# Mutating a nanobody against CutA

The target is the bacterial divalent-cation tolerance protein CutA.

Target sequence: MSDVSMVFVTAGSEEEAMKIGRKLVEERLVACVNLVPGIRSVYWWKDVIQQEEEWWLIMKTKSALFGALQARIRQLHTYEVPEIVSIPIDRGLPEYLQWVLQNTVDASSGQE

Starting nanobody, numbered sequentially: EVQLVESGGGLVQAGGSLRLSCVASGISISNDLMAWYRQPPGNERDWVATIEGKYKYYADSVKGRFTVSRDNAKNTLYLQMNSLEPEDTATYYCWDDNYRIWGQGTLVTVSS

Modelled complex:
Amino acid sequence: MSDVSMVFVTAGSEEEAMKIGRKLVEERLVACVNLVPGIRSVYWWKDVIQQEEEWWLIMKTKSALFGALQARIRQLHTYEVPEIVSIPIDRGLPEYLQWVLQNTVDASSGQE
Amino acid sequence: EVQLVESGGGLVQAGGSLRLSCVASGISISNDLMAWYRQPPGNERDWVATIEGKYKYYADSVKGRFTVSRDNAKNTLYLQMNSLEPEDTATYYCWDDNYRIWGQGTLVTVSS
């Protein structure tokens, strides 16, 4: 298991997806964001199946940053309960994974 | 009643220091992801620092100059700000991610 995770977020529009993605990269909470248009979301809401067209943000970051990252996304996102999930990257091109670590903020451990 | 109250802001010369406090009431912050954000005049609210467990994360612009800390006995989050620059001028807000609440903010003005 590497120290890098993929993080997935769903947004309702290109404008919102880009705004969230740019801010997270600028703050170095993620190394990069891929925006995927044209996803179809199907889900139950109040006993009715809903269908929506949405955008998918696919991000790469340090696994340890997930807490800080999800907190920031919740503040930037217009949804009350946005989809925010992560999967650890098992293996990747070493130079790419190192690039992800180098382009995201470092943790300072526990000292006051 | 549940609230966060920031204090410690004020006018300071460039190169100076301030310590901001965020006192929580009605909740315990001891196990929460807590963060500081700032809003420069006429701009969006930017991420400054996060504390989660023993780990602390900082935006590049403040790394090495600011320190976030928590005193569980006083139910208080702190931001120690050293080597202040005019670009640090902003209203500073604390955030508790578990309860999803903001403080009212405290203004920091750094003069050159």
């Amino acid at each position: 298991m590497s120290d890098v995770s993929m993080v997935f977020v769903t947004a309702g529009s290109e404008e919102e997806a880009m705004k969230i993605g740019r801010k997270l990269v600028e703050e170095r909470l993620v190394a990069c964001v891929n925006l995927v248009p044209g996803i179809r979301s199907v889900y139950w809401w109040k006993d009715v199946i809903q269908q929506e067209e949405e955008w998918w943000l696919i991000m790469k970051t340090k696994s340890a940053l997930f807490g800080a990252l999800q907190a920031r996304i919740r503040q930037l996102h217009t949804y009350e309960v946005p989809e925010i999930v992560s999967i650890p990257i098992d293996r990747g091109l070493p130079e790419y994974l190192q690039w992800v670590l180098q382009n995201t903020v470092d943790a300072s451990s526990g000292q006051e | 009643e549940v609230q966060l109250v920031e204090s410690g802001g004020g006018l300071v010369q460039a190169g100076g220091s301030l310590r901001l406090s965020c006192v929580a009431s009605g909740i315990s912050i001891s196990n929460d992801l807590m963060a500081w954000y700032r809003q420069p005049p006429g701009n969006e609210r930017d991420w400054v620092a996060t504390i989660e467990g023993k780990y602390k994360y900082y935006a590049d612009s403040v790394k090495g100059r600011f320190t976030v800390s928590r005193d569980n006995a006083k139910n208080t989050l702190y931001l120690q700000m050293n080597s202040l620059e005019p670009e640090d001028t902003a209203t500073y807000y604390c955030w508790d991610d578990n309860y999803r609440i903001w403080g009212q903010g405290t203004l920091v003005t750094v003069s050159s």

All structures and binding outcomes here are computed predictions, with no laboratory measurement behind them.

## Trial 1: D97S

Q: The binder's Asp97, in CDR3, hydrogen-bonds to target Gln70, packs against Ala71 and forms a salt bridge with Arg74. How would you characterise D97S?

A: Very unfavourable: predicted binding suffers badly. No reliable pose emerges, perhaps because short, neutral serine cannot keep the salt bridge.

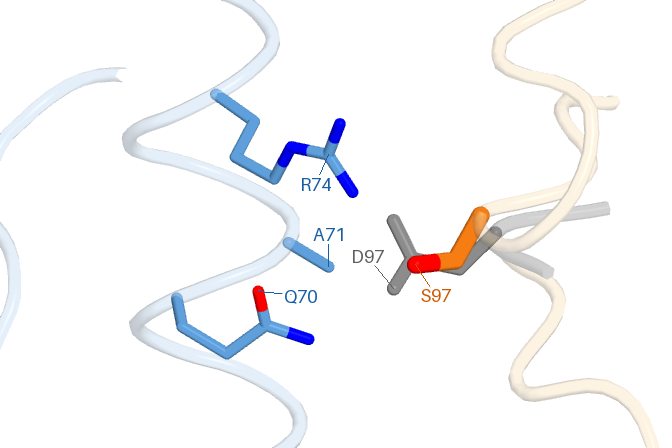
D97S beside target Gln70, Ala71 and Arg74, with the old side chain gray, the new orange and target residues blue. Throughout, dashed lines are the polar contacts of just the one model drawn; the text follows the consensus of the predictions, so the two can differ.

## Trial 2: L33V

Q: Leu33, in CDR1, rests against Gly67 in a target helix. Does L33V weaken or strengthen the grip?

A: It weakens the predicted grip greatly. The binding mode becomes uncertain; valine may be too short to reach the helix.

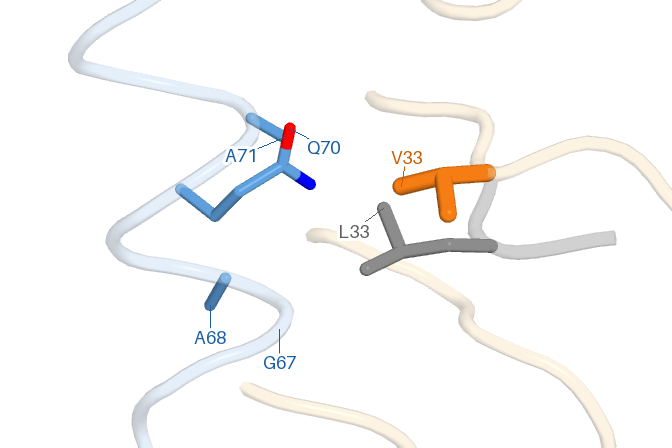
L33V near target Gly67, Ala68, Gln70 and Ala71.

## Trial 3: Y57F

Q: Tyr57, in CDR2, hydrogen-bonds to the target's Ala64 backbone and contacts Leu65, Val105, Asp106 and Ala107. Is Y57F affinity-maturing?

A: Yes, predicted affinity improves, and Y57F enters the working design. Phenylalanine gives up the hydrogen bond and nestles against Ala64, Leu65, Val105 and Ala107. This nonpolar patch probably prefers a ring without a hydroxyl.

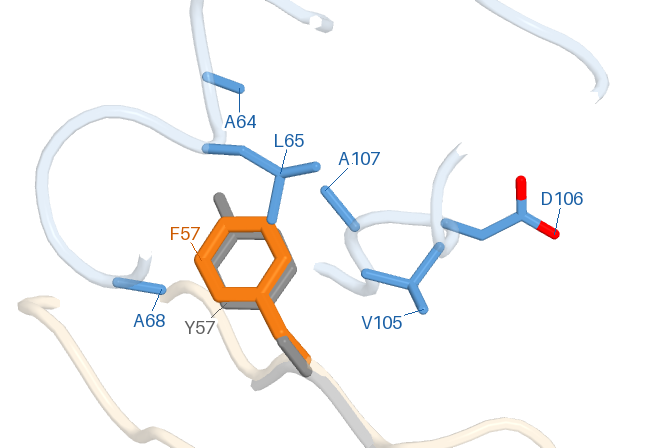
Y57F among target Ala64, Leu65, Ala68 and Val105 to Ala107.

## Trial 4: R100Y

Q: Arg100, in CDR3, lies against target Arg74, bringing like charges together. Should we prioritize R100Y?

A: There is no particular reason to: predicted binding is about unchanged, so Arg100 stays. Tyrosine keeps the contact and hydrogen-bonds to Arg74's backbone. The charge repulsion may have cost little.

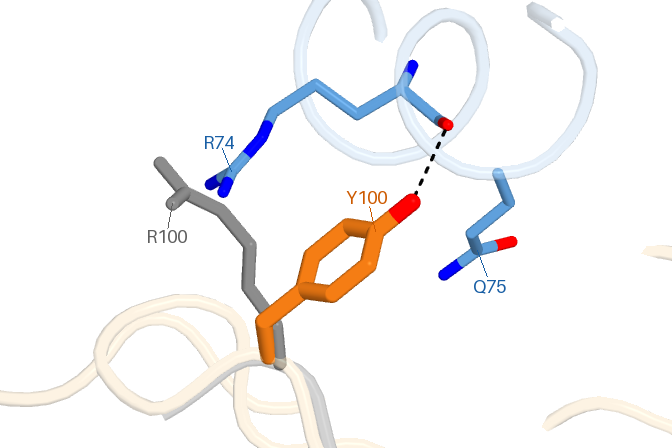
R100Y beside target Arg74 and Gln75.

## Trial 5: Y55L

Q: Tyr55, in CDR2, only grazes target Ala107 and Ser108 in the working design. Would ordering Y55L give us a better binder?

A: Yes, a better one is predicted, and we keep Y55L. Leucine merely brushes those residues and Ala64, but binder Lys56 gains contact with target Gly110, and Phe57 with Asp106. A smaller side chain may let CDR2 settle against the target loop.

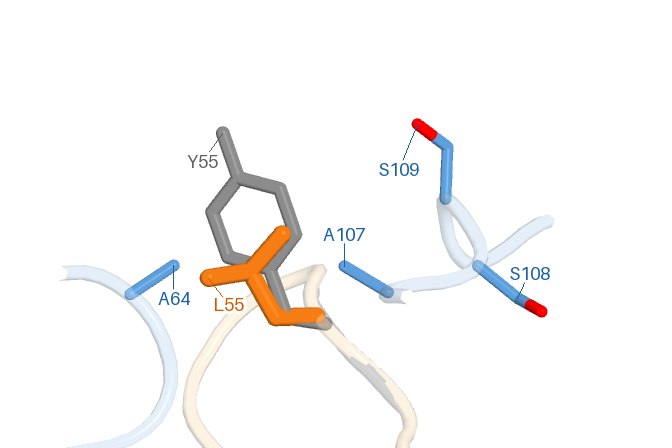
Y55L near target Ala64 and Ala107 to Ser109.

## Trial 6: F57V

Q: Phe57 now contacts target Ala64, Leu65, Val105, Asp106 and Ala107. Is the F57V variant stronger than the working design?

A: No, it is predicted to be equivalent, and Phe57 stays. Valine retains Leu65 and Ala107, while binder Lys63 now leans on target Asp106. A modest hydrophobic group apparently suffices.

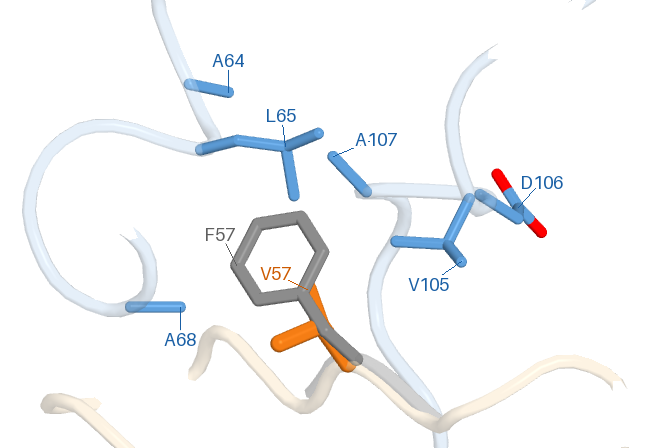
F57V among target Ala64, Leu65, Ala68 and Val105 to Ala107.

## Trial 7: D97T

Q: Asp97 engages target Gln70, Ala71 and Arg74. What is the effect of D97T?

A: Strongly unfavourable for predicted binding. Threonine keeps the Ala71 contact and makes a backbone hydrogen bond to Arg74, whose own backbone now bonds to binder Arg100. These seem poor substitutes for the lost salt bridge and Gln70 bond.

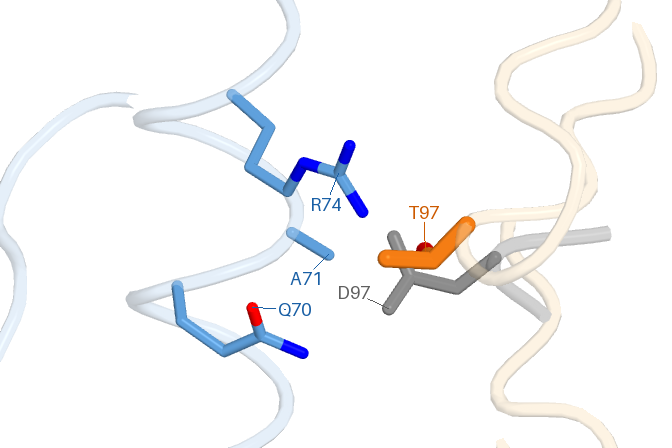
D97T beside target Gln70, Ala71 and Arg74.

## Trial 8: K56T + R100N

Q: Lys56, in CDR2, bonds backbone to backbone with target Ser108 and contacts Ser108 and Gly110. Arg100 adjoins target Arg74 and hydrogen-bonds to Glu80's backbone. Does K56T + R100N loosen or tighten the grip?

A: Neither: the predicted grip is essentially unchanged, so both are set aside. Thr56 keeps the backbone pairing and adds a bond to Ser108's backbone; Asn100 hardly reaches Arg74. Binder Trp95 takes over Asp97's contact with target Ala71. Gains and losses may cancel.

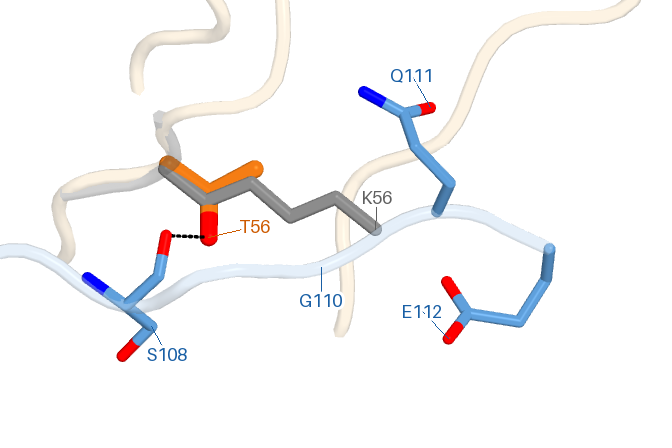
K56T near target Ser108 and Gly110 to Glu112.

## Trial 9: L55I

Q: Leu55 lightly brushes target Ala64, Ala107 and Ser108. Would L55I mature affinity?

A: No, predicted affinity stays flat, and Leu55 remains. Isoleucine just skims Ala107 and Ser108, so branching probably matters little here.

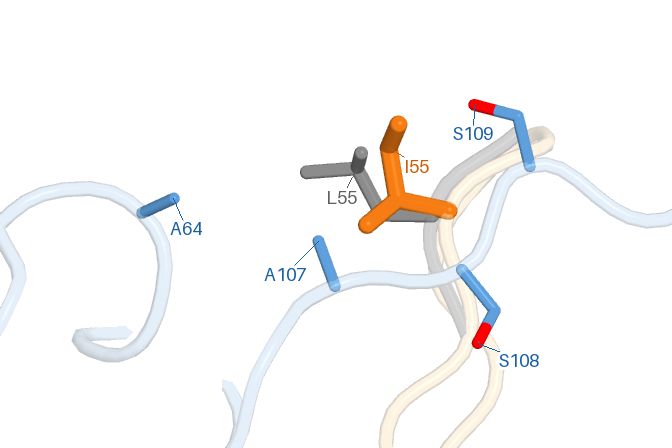
L55I near target Ala64 and Ala107 to Ser109.

## Trial 10: D97Q

Q: Asp97 sits against target Ala71, bonding to Gln70 and Arg74. Does D97Q deserve priority?

A: No, predicted binding falls steeply, and no dependable pose is found. Glutamine can hydrogen-bond but, like serine and threonine, is uncharged, which suggests that the carboxylate matters.

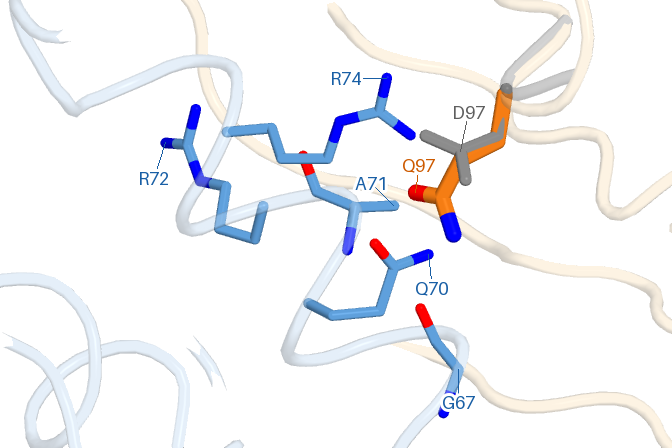
D97Q laid onto the earlier design's pose, near target Gly67, Gln70, Ala71, Arg72 and Arg74.

## Trial 11: F57G

Q: Phe57 spans the target's Ala64, Leu65 and Val105 to Ala107. Would ordering F57G get us a better binder?

A: No, a far worse one is predicted. Glycine scarcely meets Asp106. Binder Lys63 gains packing there, but Trp47 loses its packing against target Glu27. Removing the side chain probably leaves the nonpolar patch unfilled and may loosen CDR2.

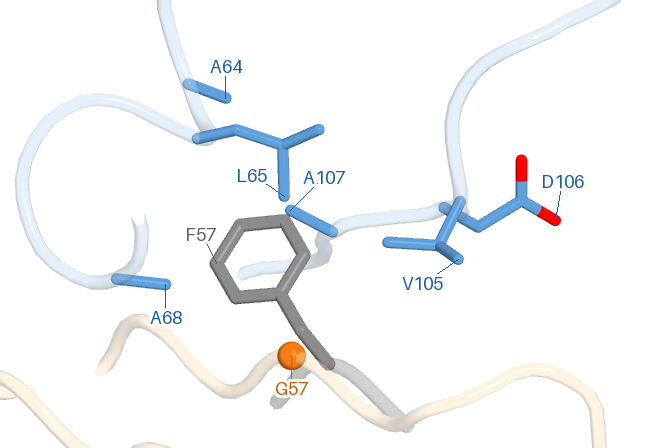
F57G among target Ala64, Leu65, Ala68 and Val105 to Ala107.

## Trial 12: L33F

Q: Leu33 lies over target Gly67. Does the L33F variant bind more strongly than the working design?

A: No, it is predicted to be much weaker. Phenylalanine still meets Gly67, while binder Lys56 loses target Gly110. The contacts hardly explain so large a drop; the ring may fit poorly.

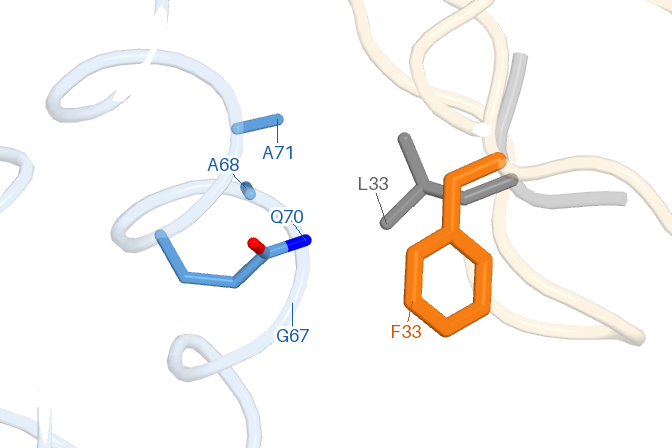
L33F near target Gly67, Ala68, Gln70 and Ala71.

## Trial 13: K56I + R100P

Q: Lys56 contacts target Ser108 and Gly110, pairing backbones with Ser108; Arg100 meets target Arg74 and Glu80's backbone. How would you characterise K56I + R100P?

A: Favourable: predicted binding improves, and both join the working design. Ile56 keeps the backbone pairing and Gly110 contact, while Pro100 rests on Arg74 without repulsion. Binder Trp47 gains target Arg72 and binder Tyr58 gains Ser108, though Lys63 loses its salt bridge to target Asp106. Closer packing or a stiffer CDR3 could help, but neither mutation can be credited alone.

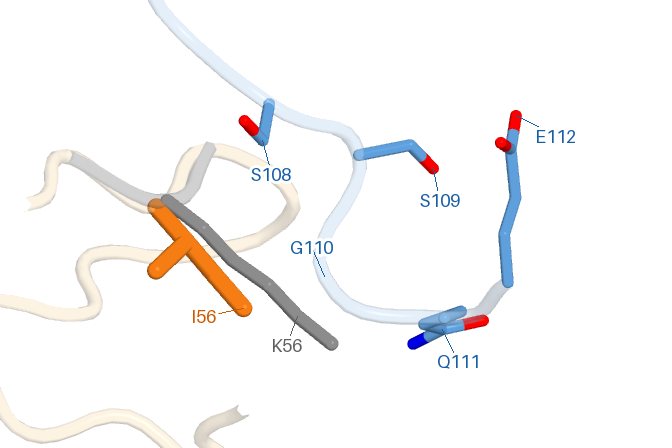
K56I beside target Ser108 to Glu112.

## Trial 14: N31D

Q: Asn31, in CDR1, has no lasting target contact. Does N31D weaken or strengthen the grip?

A: Neither, by prediction, so Asn31 stays. Aspartate also makes no persistent contact, presumably leaving its charge in solvent.

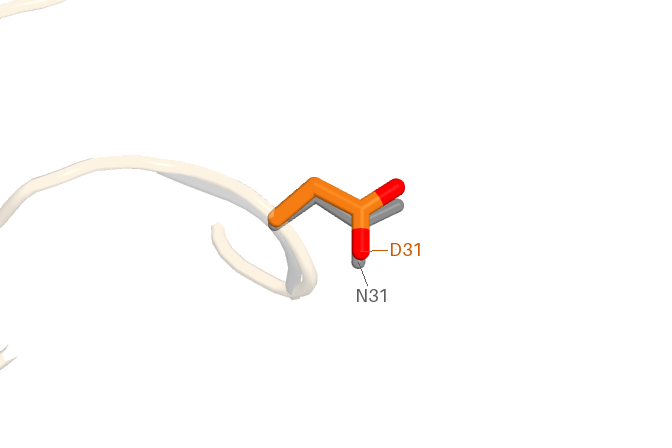
N31D, with no target residue close enough to draw.

## Trial 15: S30G

Q: Ser30, also in CDR1, has no regular partner on the target. Is S30G affinity-maturing?

A: No, predicted affinity holds level, and Ser30 remains. Glycine likewise stays clear of the target, and any added flexibility seems unimportant.

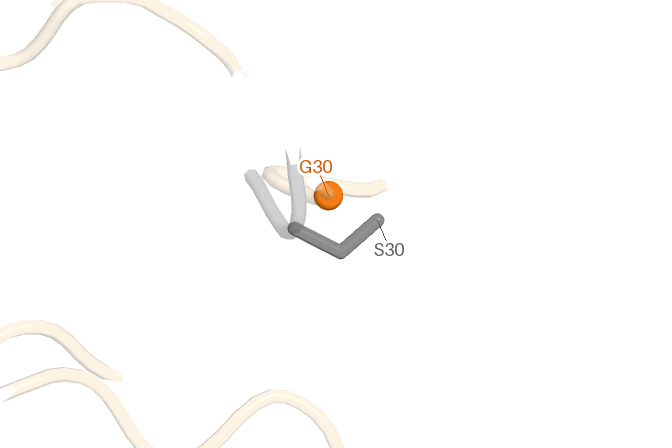
S30G, with no target residue close enough to draw.

## Trial 16: L33Q

Q: Leu33 covers target Gly67. Should we prioritize L33Q?

A: No, predicted binding falls, so Leu33 stays. Glutamine keeps the contact and hydrogen-bonds to Gly67's backbone. Binder Leu55 gains packing against target Ala107, but Asp97 loses a backbone hydrogen bond to target Arg74. Burying a polar amide may cost more than its bond returns.

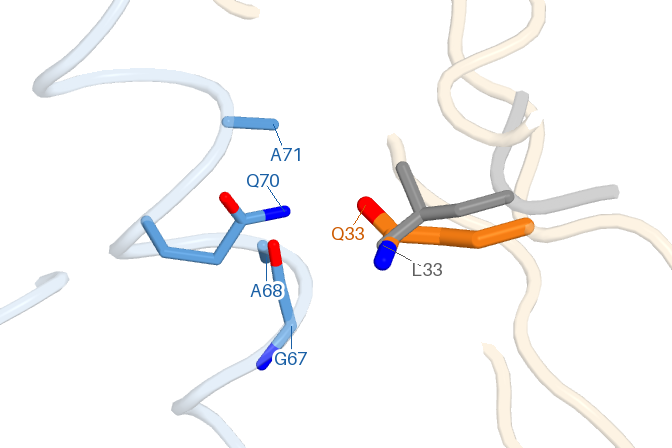
L33Q near target Gly67, Ala68, Gln70 and Ala71.

## What CutA wants from a binder

The best design carries Y55L + K56I + Y57F + R100P. It has a confidently modelled interface and is predicted to bind far better than the start.

Final sequence: EVQLVESGGGLVQAGGSLRLSCVASGISISNDLMAWYRQPPGNERDWVATIEGKLIFYADSVKGRFTVSRDNAKNTLYLQMNSLEPEDTATYYCWDDNYPIWGQGTLVTVSS

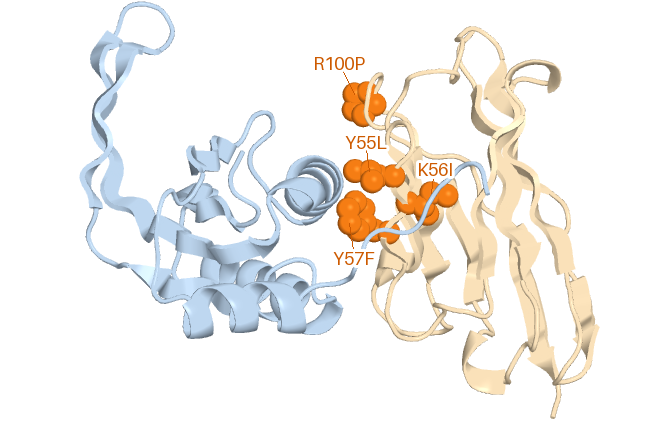
The final complex, with the target pale blue, the binder pale orange and the mutated side chains as orange spheres.

Along the target helix, the predictions favor aspartate at binder position 97, facing Gln70 and Arg74, and leucine at 33, over Gly67. Avoid neutral replacements at 97, and shorter, aromatic or polar ones at 33.

Where that helix meets the loop around Val105, they favor a hydrophobic side chain at binder position 57: phenylalanine or valine serves, tyrosine does less well, and glycine should be avoided. At 55, leucine or isoleucine is preferred to tyrosine. Ile56 and Pro100 are favored as a pair, with the backbone bond to target Ser108 intact. Positions 30 and 31 appear to offer little.

The modelled interface also rests on binder residues never varied here: Tyr37, Trp95 and Trp102 around target Gln75, Trp47 against Glu27, Leu29, Arg72 and Val105, and salt bridges from Asp46 and Asp60 to target Lys23 and Arg28. Keeping these aromatic and acidic side chains is the cautious choice.